# Editing a nanobody against the VLRF1 domain of vms-1

The target was the VLRF1 domain of Caenorhabditis elegans tRNA endonuclease vms-1: RPFDCAIFLWNGGHFAAAMFENDKMTVQKSFHRYVARAKQGGVQSQHDSGGKGAAKSAGAQLRRYNEQKMKEEIQSIMSSWKSRLQKTPLLFIRCAAYHRNIFFEADAGIETRDDRIRTIPFETKRPNIDEISDCWQRLQQV

The starting nanobody, numbered sequentially along its chain, was: EVQLVESGGRLVRTGGSLRLSCAASGFTLSIIEMGWFRQAPGKEREVVAAIEIDDGDAWHADFVKGRFTISRDNAKNTVYLQMNSLKPEDTAVYYCAAVADDPDDDGFRFSLYWGQGTQVTVSS

All structures and outcomes were computed, not measured, with each edit judged by how a structure prediction model scored the interface.

## Candidate 1: p.Ile32Val/p.Asp106Pro/p.Phe110Thr

The binder's Ile32 in CDR1 and Asp106 and Phe110 in CDR3 had no assignable contacts, because the starting design could not be placed reliably. Editing them left predicted binding about the same. Placement remained uncertain, and the starting design stayed the current lead.

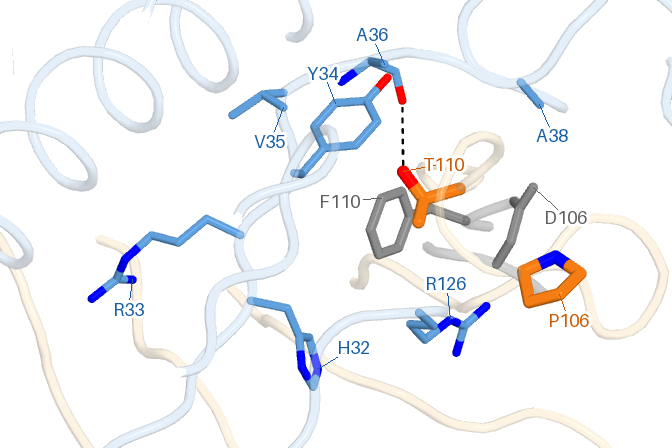
The p.Phe110Thr/p.Asp106Pro edits near target residues including Tyr34 and Arg126, with old side chains gray, new ones orange and target residues blue. In every panel, a dashed line is a polar contact in that particular model; a bond that most other predictions lack is treated as absent in the text.

## Candidate 2: p.Glu33Gln/p.Pro103Glu

The binder's Glu33 in CDR1 and Pro103 in CDR3 likewise lacked known partners. With both replaced, predicted binding was stronger, and this became the current lead. Gln33 packed against target Leu62 and hydrogen-bonded to target Asn66, while Glu103 found no consistent partner. A neutral amide plausibly suited that partly hydrophobic helix, although neither edit was isolated.

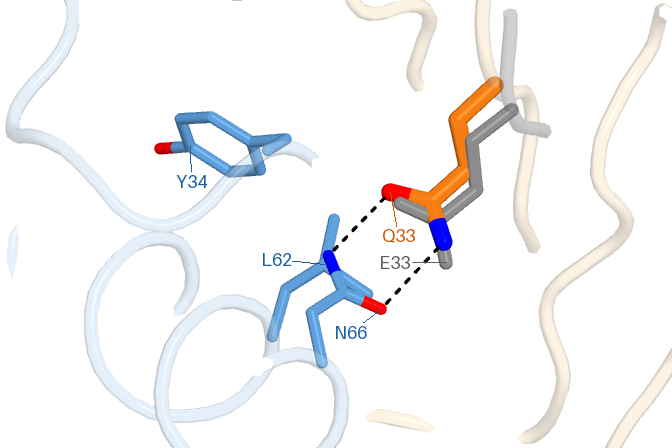
The p.Glu33Gln edit beside target Tyr34, Leu62 and Asn66.

## Candidate 3: p.Gly107Asp

The binder's Gly107 in CDR3 made no lasting target contact. Aspartate was predicted to be harmless but brought no gain, and was not kept. It also stayed clear of the target, though contacts appeared elsewhere, including binder Ile32 against target Arg33.

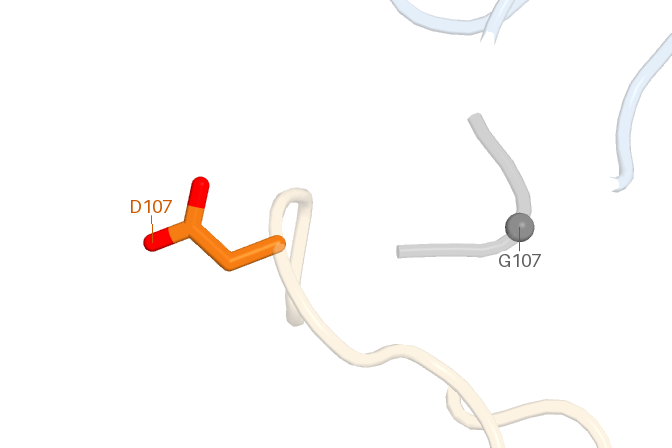
The p.Gly107Asp edit, with the old binder overlaid on the new pose and no target residue nearby.

## Candidate 4: p.Val99Ser/p.Asp105Tyr/p.Phe110Tyr

In CDR3, Val99 and Phe110 both rested on target Tyr34, while Asp105 had no regular partner. Phe110 also touched target Ala36 and Ala38 and paired backbones with target Lys39. The candidate was far inferior by the score and was dropped. It had no reliable placement; disturbed packing around Tyr34 was one possible cause.

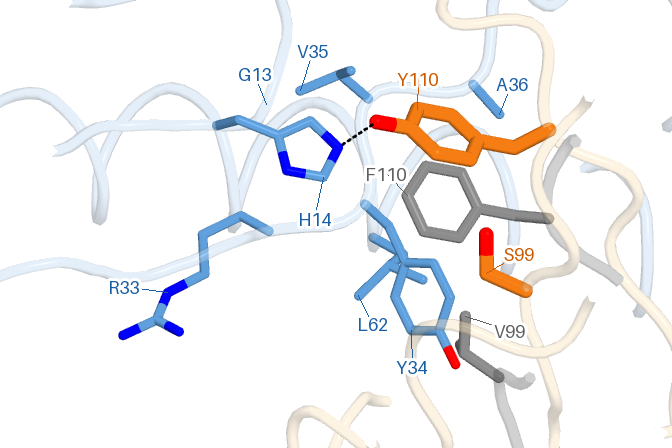
The p.Phe110Tyr/p.Val99Ser edits near target residues including His14, Tyr34 and Leu62.

## Candidate 5: p.Tyr113Gln

Tyr113 in CDR3 lay against target Gly41. Glutamine was computed to be neutral, so the current lead stood. It only grazed target Gln44. Binder Leu112 lost its backbone hydrogen bonds, perhaps offset by new contacts such as binder Asp101 bonding to target His14.

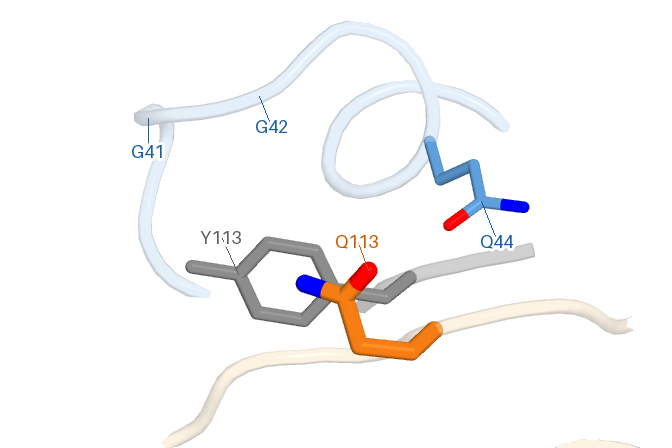
The p.Tyr113Gln edit beside target Gly41, Gly42 and Gln44.

## Candidate 6: p.Gln33Glu/p.Glu103Pro/p.Phe108Gly

Two reversions accompanied removal of a CDR3 ring. Binder Gln33 had engaged target Leu62 and Asn66, whereas Glu103 and Phe108 had no persistent contacts. Predicted binding was much weaker, and the edits were discarded. The binder no longer docked convincingly, possibly through losing the Gln33 amide, though proline and glycine could also have reshaped CDR3.

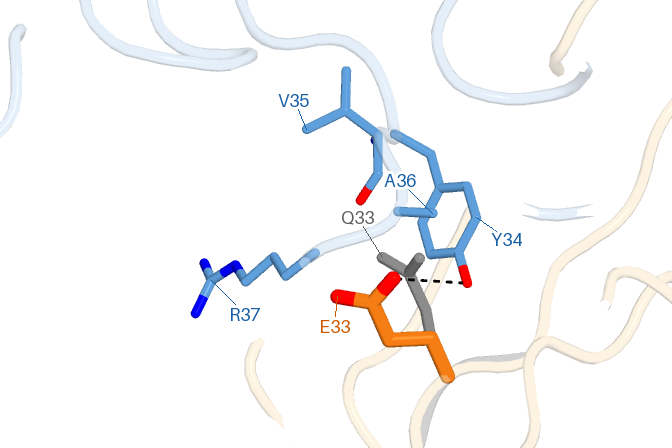
The p.Gln33Glu edit near target Tyr34 through Arg37, with the old binder overlaid on the new pose.

## Candidate 7: p.Ser30Glu/p.Glu52Met/p.Ser111Leu

Ser30 in CDR1 had no stable partner, Glu52 in CDR2 formed a salt bridge with target Arg33, and Ser111 in CDR3 brushed target Ala38 and Lys39. Superior by the score, this candidate became the current lead.

The binder shifted. Its Glu30 hydrogen-bonded to target His32, Met52 packed against target Arg33, and Leu111 against target Lys39 and Gly41. The added contacts may together have outweighed the lost salt bridge.

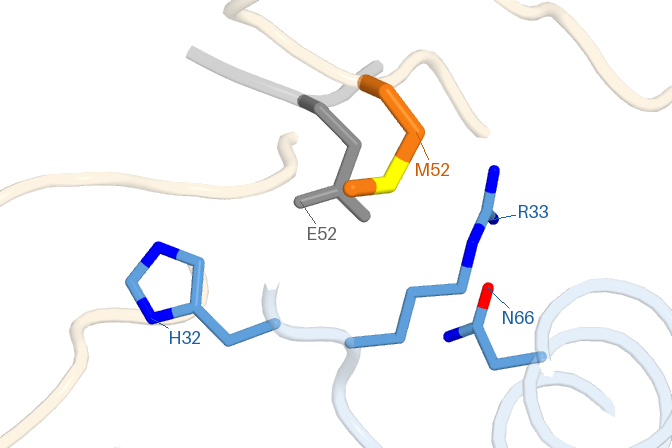
The p.Glu52Met edit beside target His32, Arg33 and Asn66.

## Candidate 8: p.Ile32Ser/p.Met52Glu

Binder Ile32 leaned on target His32 and Arg33, and binder Met52 on the same arginine. The pair of edits was computed to be strongly unfavorable and was rejected. Glu52 regained its salt bridge, but Ser32 scarcely reached target His32, and binder Phe110 lost some packing. Serine was probably too small to replace isoleucine, though it was not tested alone.

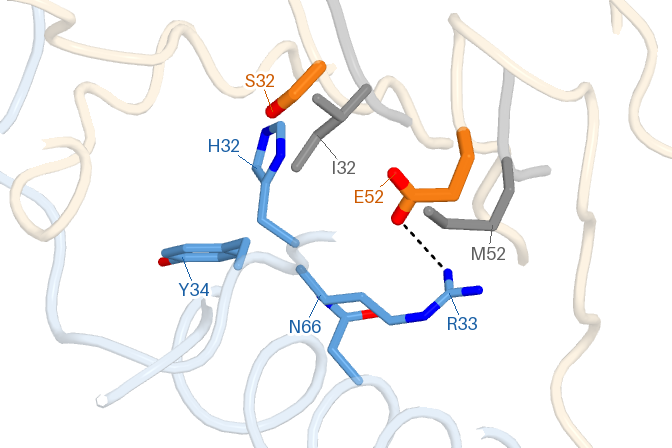
The p.Met52Glu/p.Ile32Ser edits near target His32, Arg33, Tyr34 and Asn66.

## Candidate 9: p.Val99Met/p.Asp101Arg

In CDR3, Val99 touched target Tyr34, and Asp101 hydrogen-bonded to target His14 and His32. Predicted binding was weaker, leaving the current lead in place. Met99 still met Tyr34, but Arg101 lay against the histidines without those bonds and approached target Arg126. Lost hydrogen bonds and charge repulsion offered a likely explanation.

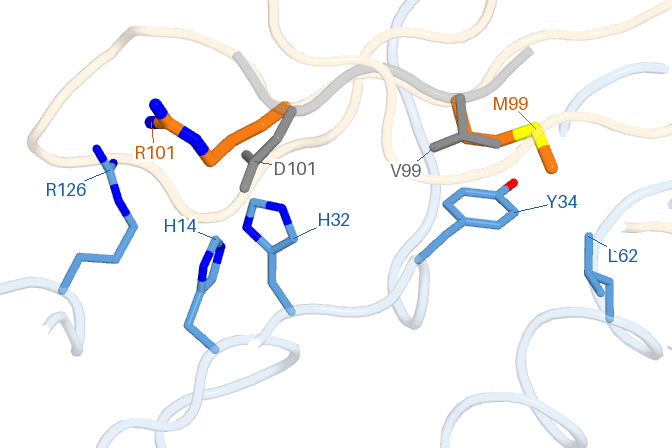
The p.Asp101Arg/p.Val99Met edits near target residues including His14, His32, Tyr34 and Arg126.

## Candidate 10: p.Glu30His/p.Ile32Gln/p.Ala58Val

Binder Glu30 hydrogen-bonded to target His32, binder Ile32 touched target His32 and Arg33, and Ala58 in CDR2 grazed target Tyr65. These edits were predicted to be harmful and were not kept. His30 had no dependable partner, Gln32 made new hydrogen bonds, and Val58 changed little. The new bonds apparently failed to repay the losses, which included the salt bridge from binder Asp57 to target Arg33.

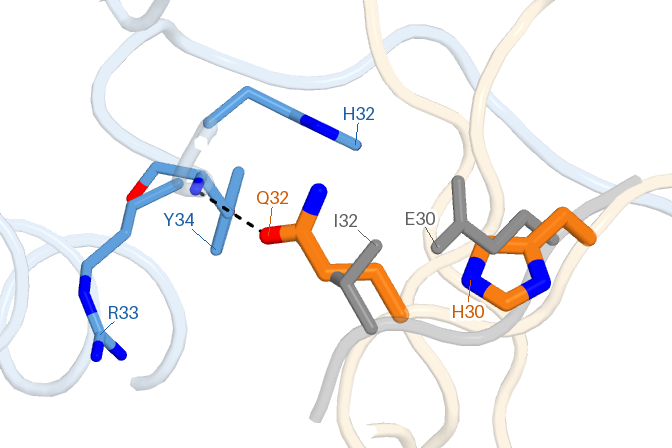
The p.Ile32Gln/p.Glu30His edits beside target His32, Arg33 and Tyr34.

## Candidate 11: p.Gln33Leu/p.Ala50Trp/p.Asp101Gln

Binder Gln33 and Ala50, in CDR2, both touched target Leu62. Gln33 also bonded to target Asn66, and binder Asp101 to target His14 and His32. Much weaker predicted binding ruled this candidate out. No trustworthy pose remained to explain why, although lost hydrogen bonds or crowding by tryptophan were plausible.

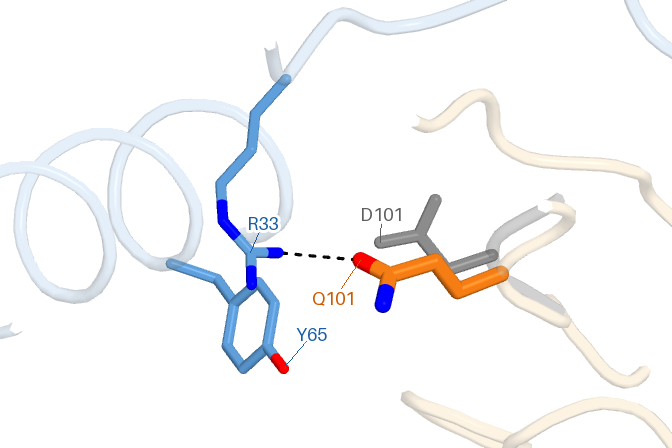
The p.Asp101Gln edit near target Arg33 and Tyr65, with the old binder overlaid on the new pose.

## Candidate 12: p.Arg109Lys

Arg109 in CDR3 lay against target Lys39 despite their like charges. The score was essentially unchanged, and arginine stayed. Lysine preserved both the packing and the charge, probably explaining the tie.

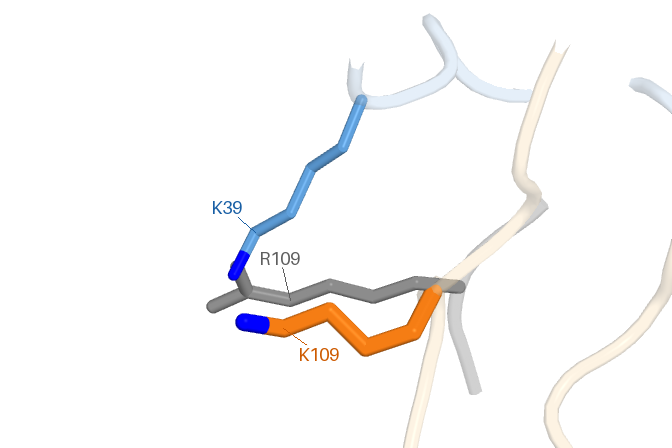
The p.Arg109Lys edit beside target Lys39.

## Candidate 13: p.Gln33Asp

Binder Gln33, in contact with target Leu62 and Asn66, was edited alone. Aspartate was predicted to be very harmful and was discarded. It kept the Asn66 hydrogen bond but lost the Leu62 packing, and binder Asp101 let go of target His32. A hydrogen bond alone thus seemed insufficient: glutamine's length, neutrality or both appeared to matter.

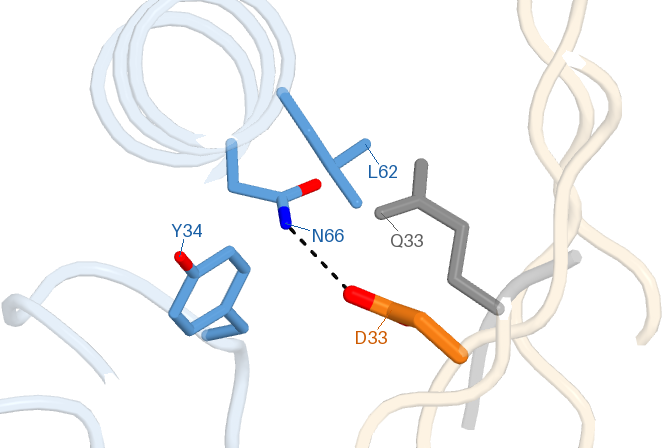
The p.Gln33Asp edit beside target Tyr34, Leu62 and Asn66.

## Candidate 14: p.Met52Glu/p.Phe110Tyr

Binder Met52 touched target Arg33, while binder Phe110 sat among target His14, Arg33, Tyr34 and Ala38. Predicted binding hardly changed, and the current lead was retained. In a shifted pose, Glu52 restored its salt bridge, and Tyr110 hydrogen-bonded to target His32 and the Arg33 backbone. Binder Ile32 and Asp57 lost interactions with that arginine, so gains and losses may have cancelled.

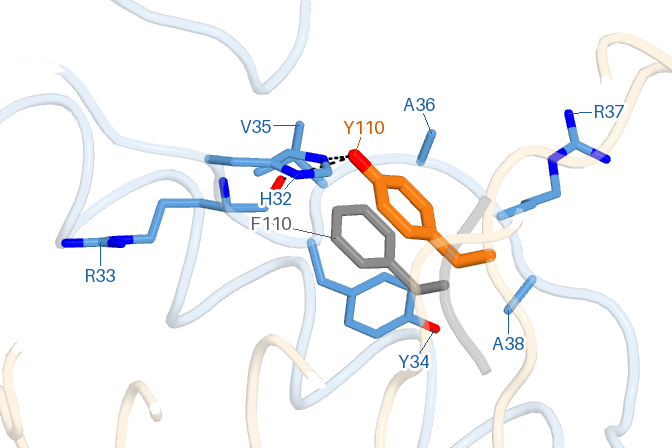
The p.Phe110Tyr edit beside target His32 through Ala38.

## Candidate 15: p.Tyr113Leu

Binder Tyr113, resting on target Gly41, became leucine. The edit was computed to be neither favorable nor unfavorable and was not adopted. Leu113 packed against target Gln44 instead. Together with the glutamine result, this suggested a tolerant position.

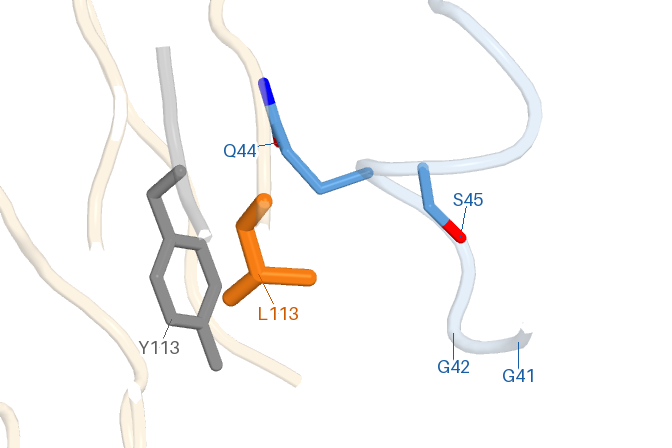
The p.Tyr113Leu edit near target Gly41, Gly42, Gln44 and Ser45.

## Candidate 16: p.Gly107Asp

Binder Gly107 still had no consistent target contact. Aspartate was predicted to be helpful in this background and was kept. It had no lasting partner itself, but binder Asp105 gained a salt bridge with target Lys39, and binder Phe37 reached target Gly59. The effect was perhaps indirect, through loop shape or charge, and its absence in candidate 3 suggested dependence on the edits adopted since.

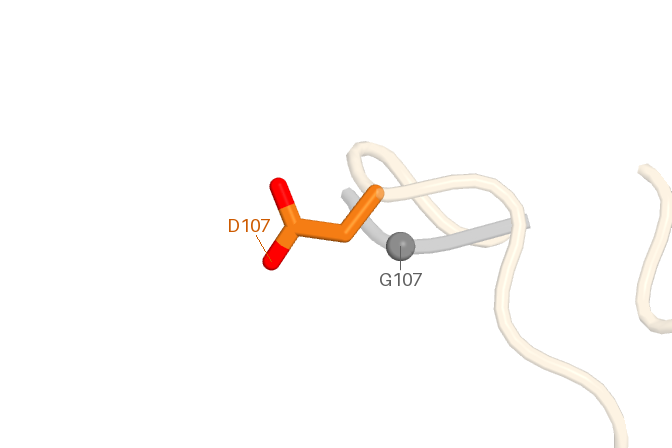
The p.Gly107Asp edit, with no target residue close enough to draw.

## The best design: p.Ser30Glu/p.Glu33Gln/p.Glu52Met/p.Pro103Glu/p.Gly107Asp/p.Ser111Leu

Candidate 16 was best overall, far superior to the start by the score, with a moderately confident predicted interface.

Its sequence was: EVQLVESGGRLVRTGGSLRLSCAASGFTLEIIQMGWFRQAPGKEREVVAAIMIDDGDAWHADFVKGRFTISRDNAKNTVYLQMNSLKPEDTAVYYCAAVADDEDDDDFRFLLYWGQGTQVTVSS

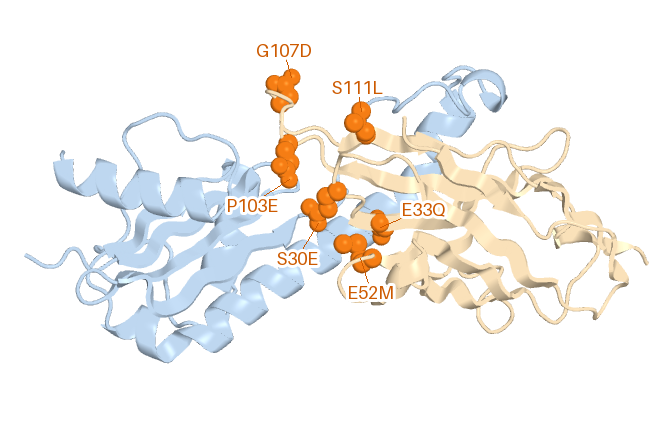
The whole final complex, with the target pale blue, the binder pale orange and side chains changed from the start as orange spheres.

## What the predictions favored

Along the target's helical surface, the predictions favored glutamine at binder position 33, a neutral side chain able to reach both target Leu62 and Asn66. Binder Phe37, Ala50 and Trp59 supplied further packing.

Around target His32, Arg33 and Tyr34, the favored binder placed hydrophobic side chains at positions 32, 52, 99 and 110, with acidic partners at 30, 57 and 101. Near target Lys39 and Gly41, it offered the acidic Asp102 and Asp105, packing from Leu111, and backbone hydrogen bonds from Phe110 and Leu112. Aspartate at binder position 107 helped only in the later background. Most of these preferences rested on combined edits or modelled contacts.

Binder position 113 tolerated change, and 109 accepted lysine. The predictions argued most clearly against aspartate at binder position 33 and, less certainly, against polar replacements for binder Ile32 or a positive charge at 101, beside target Arg126.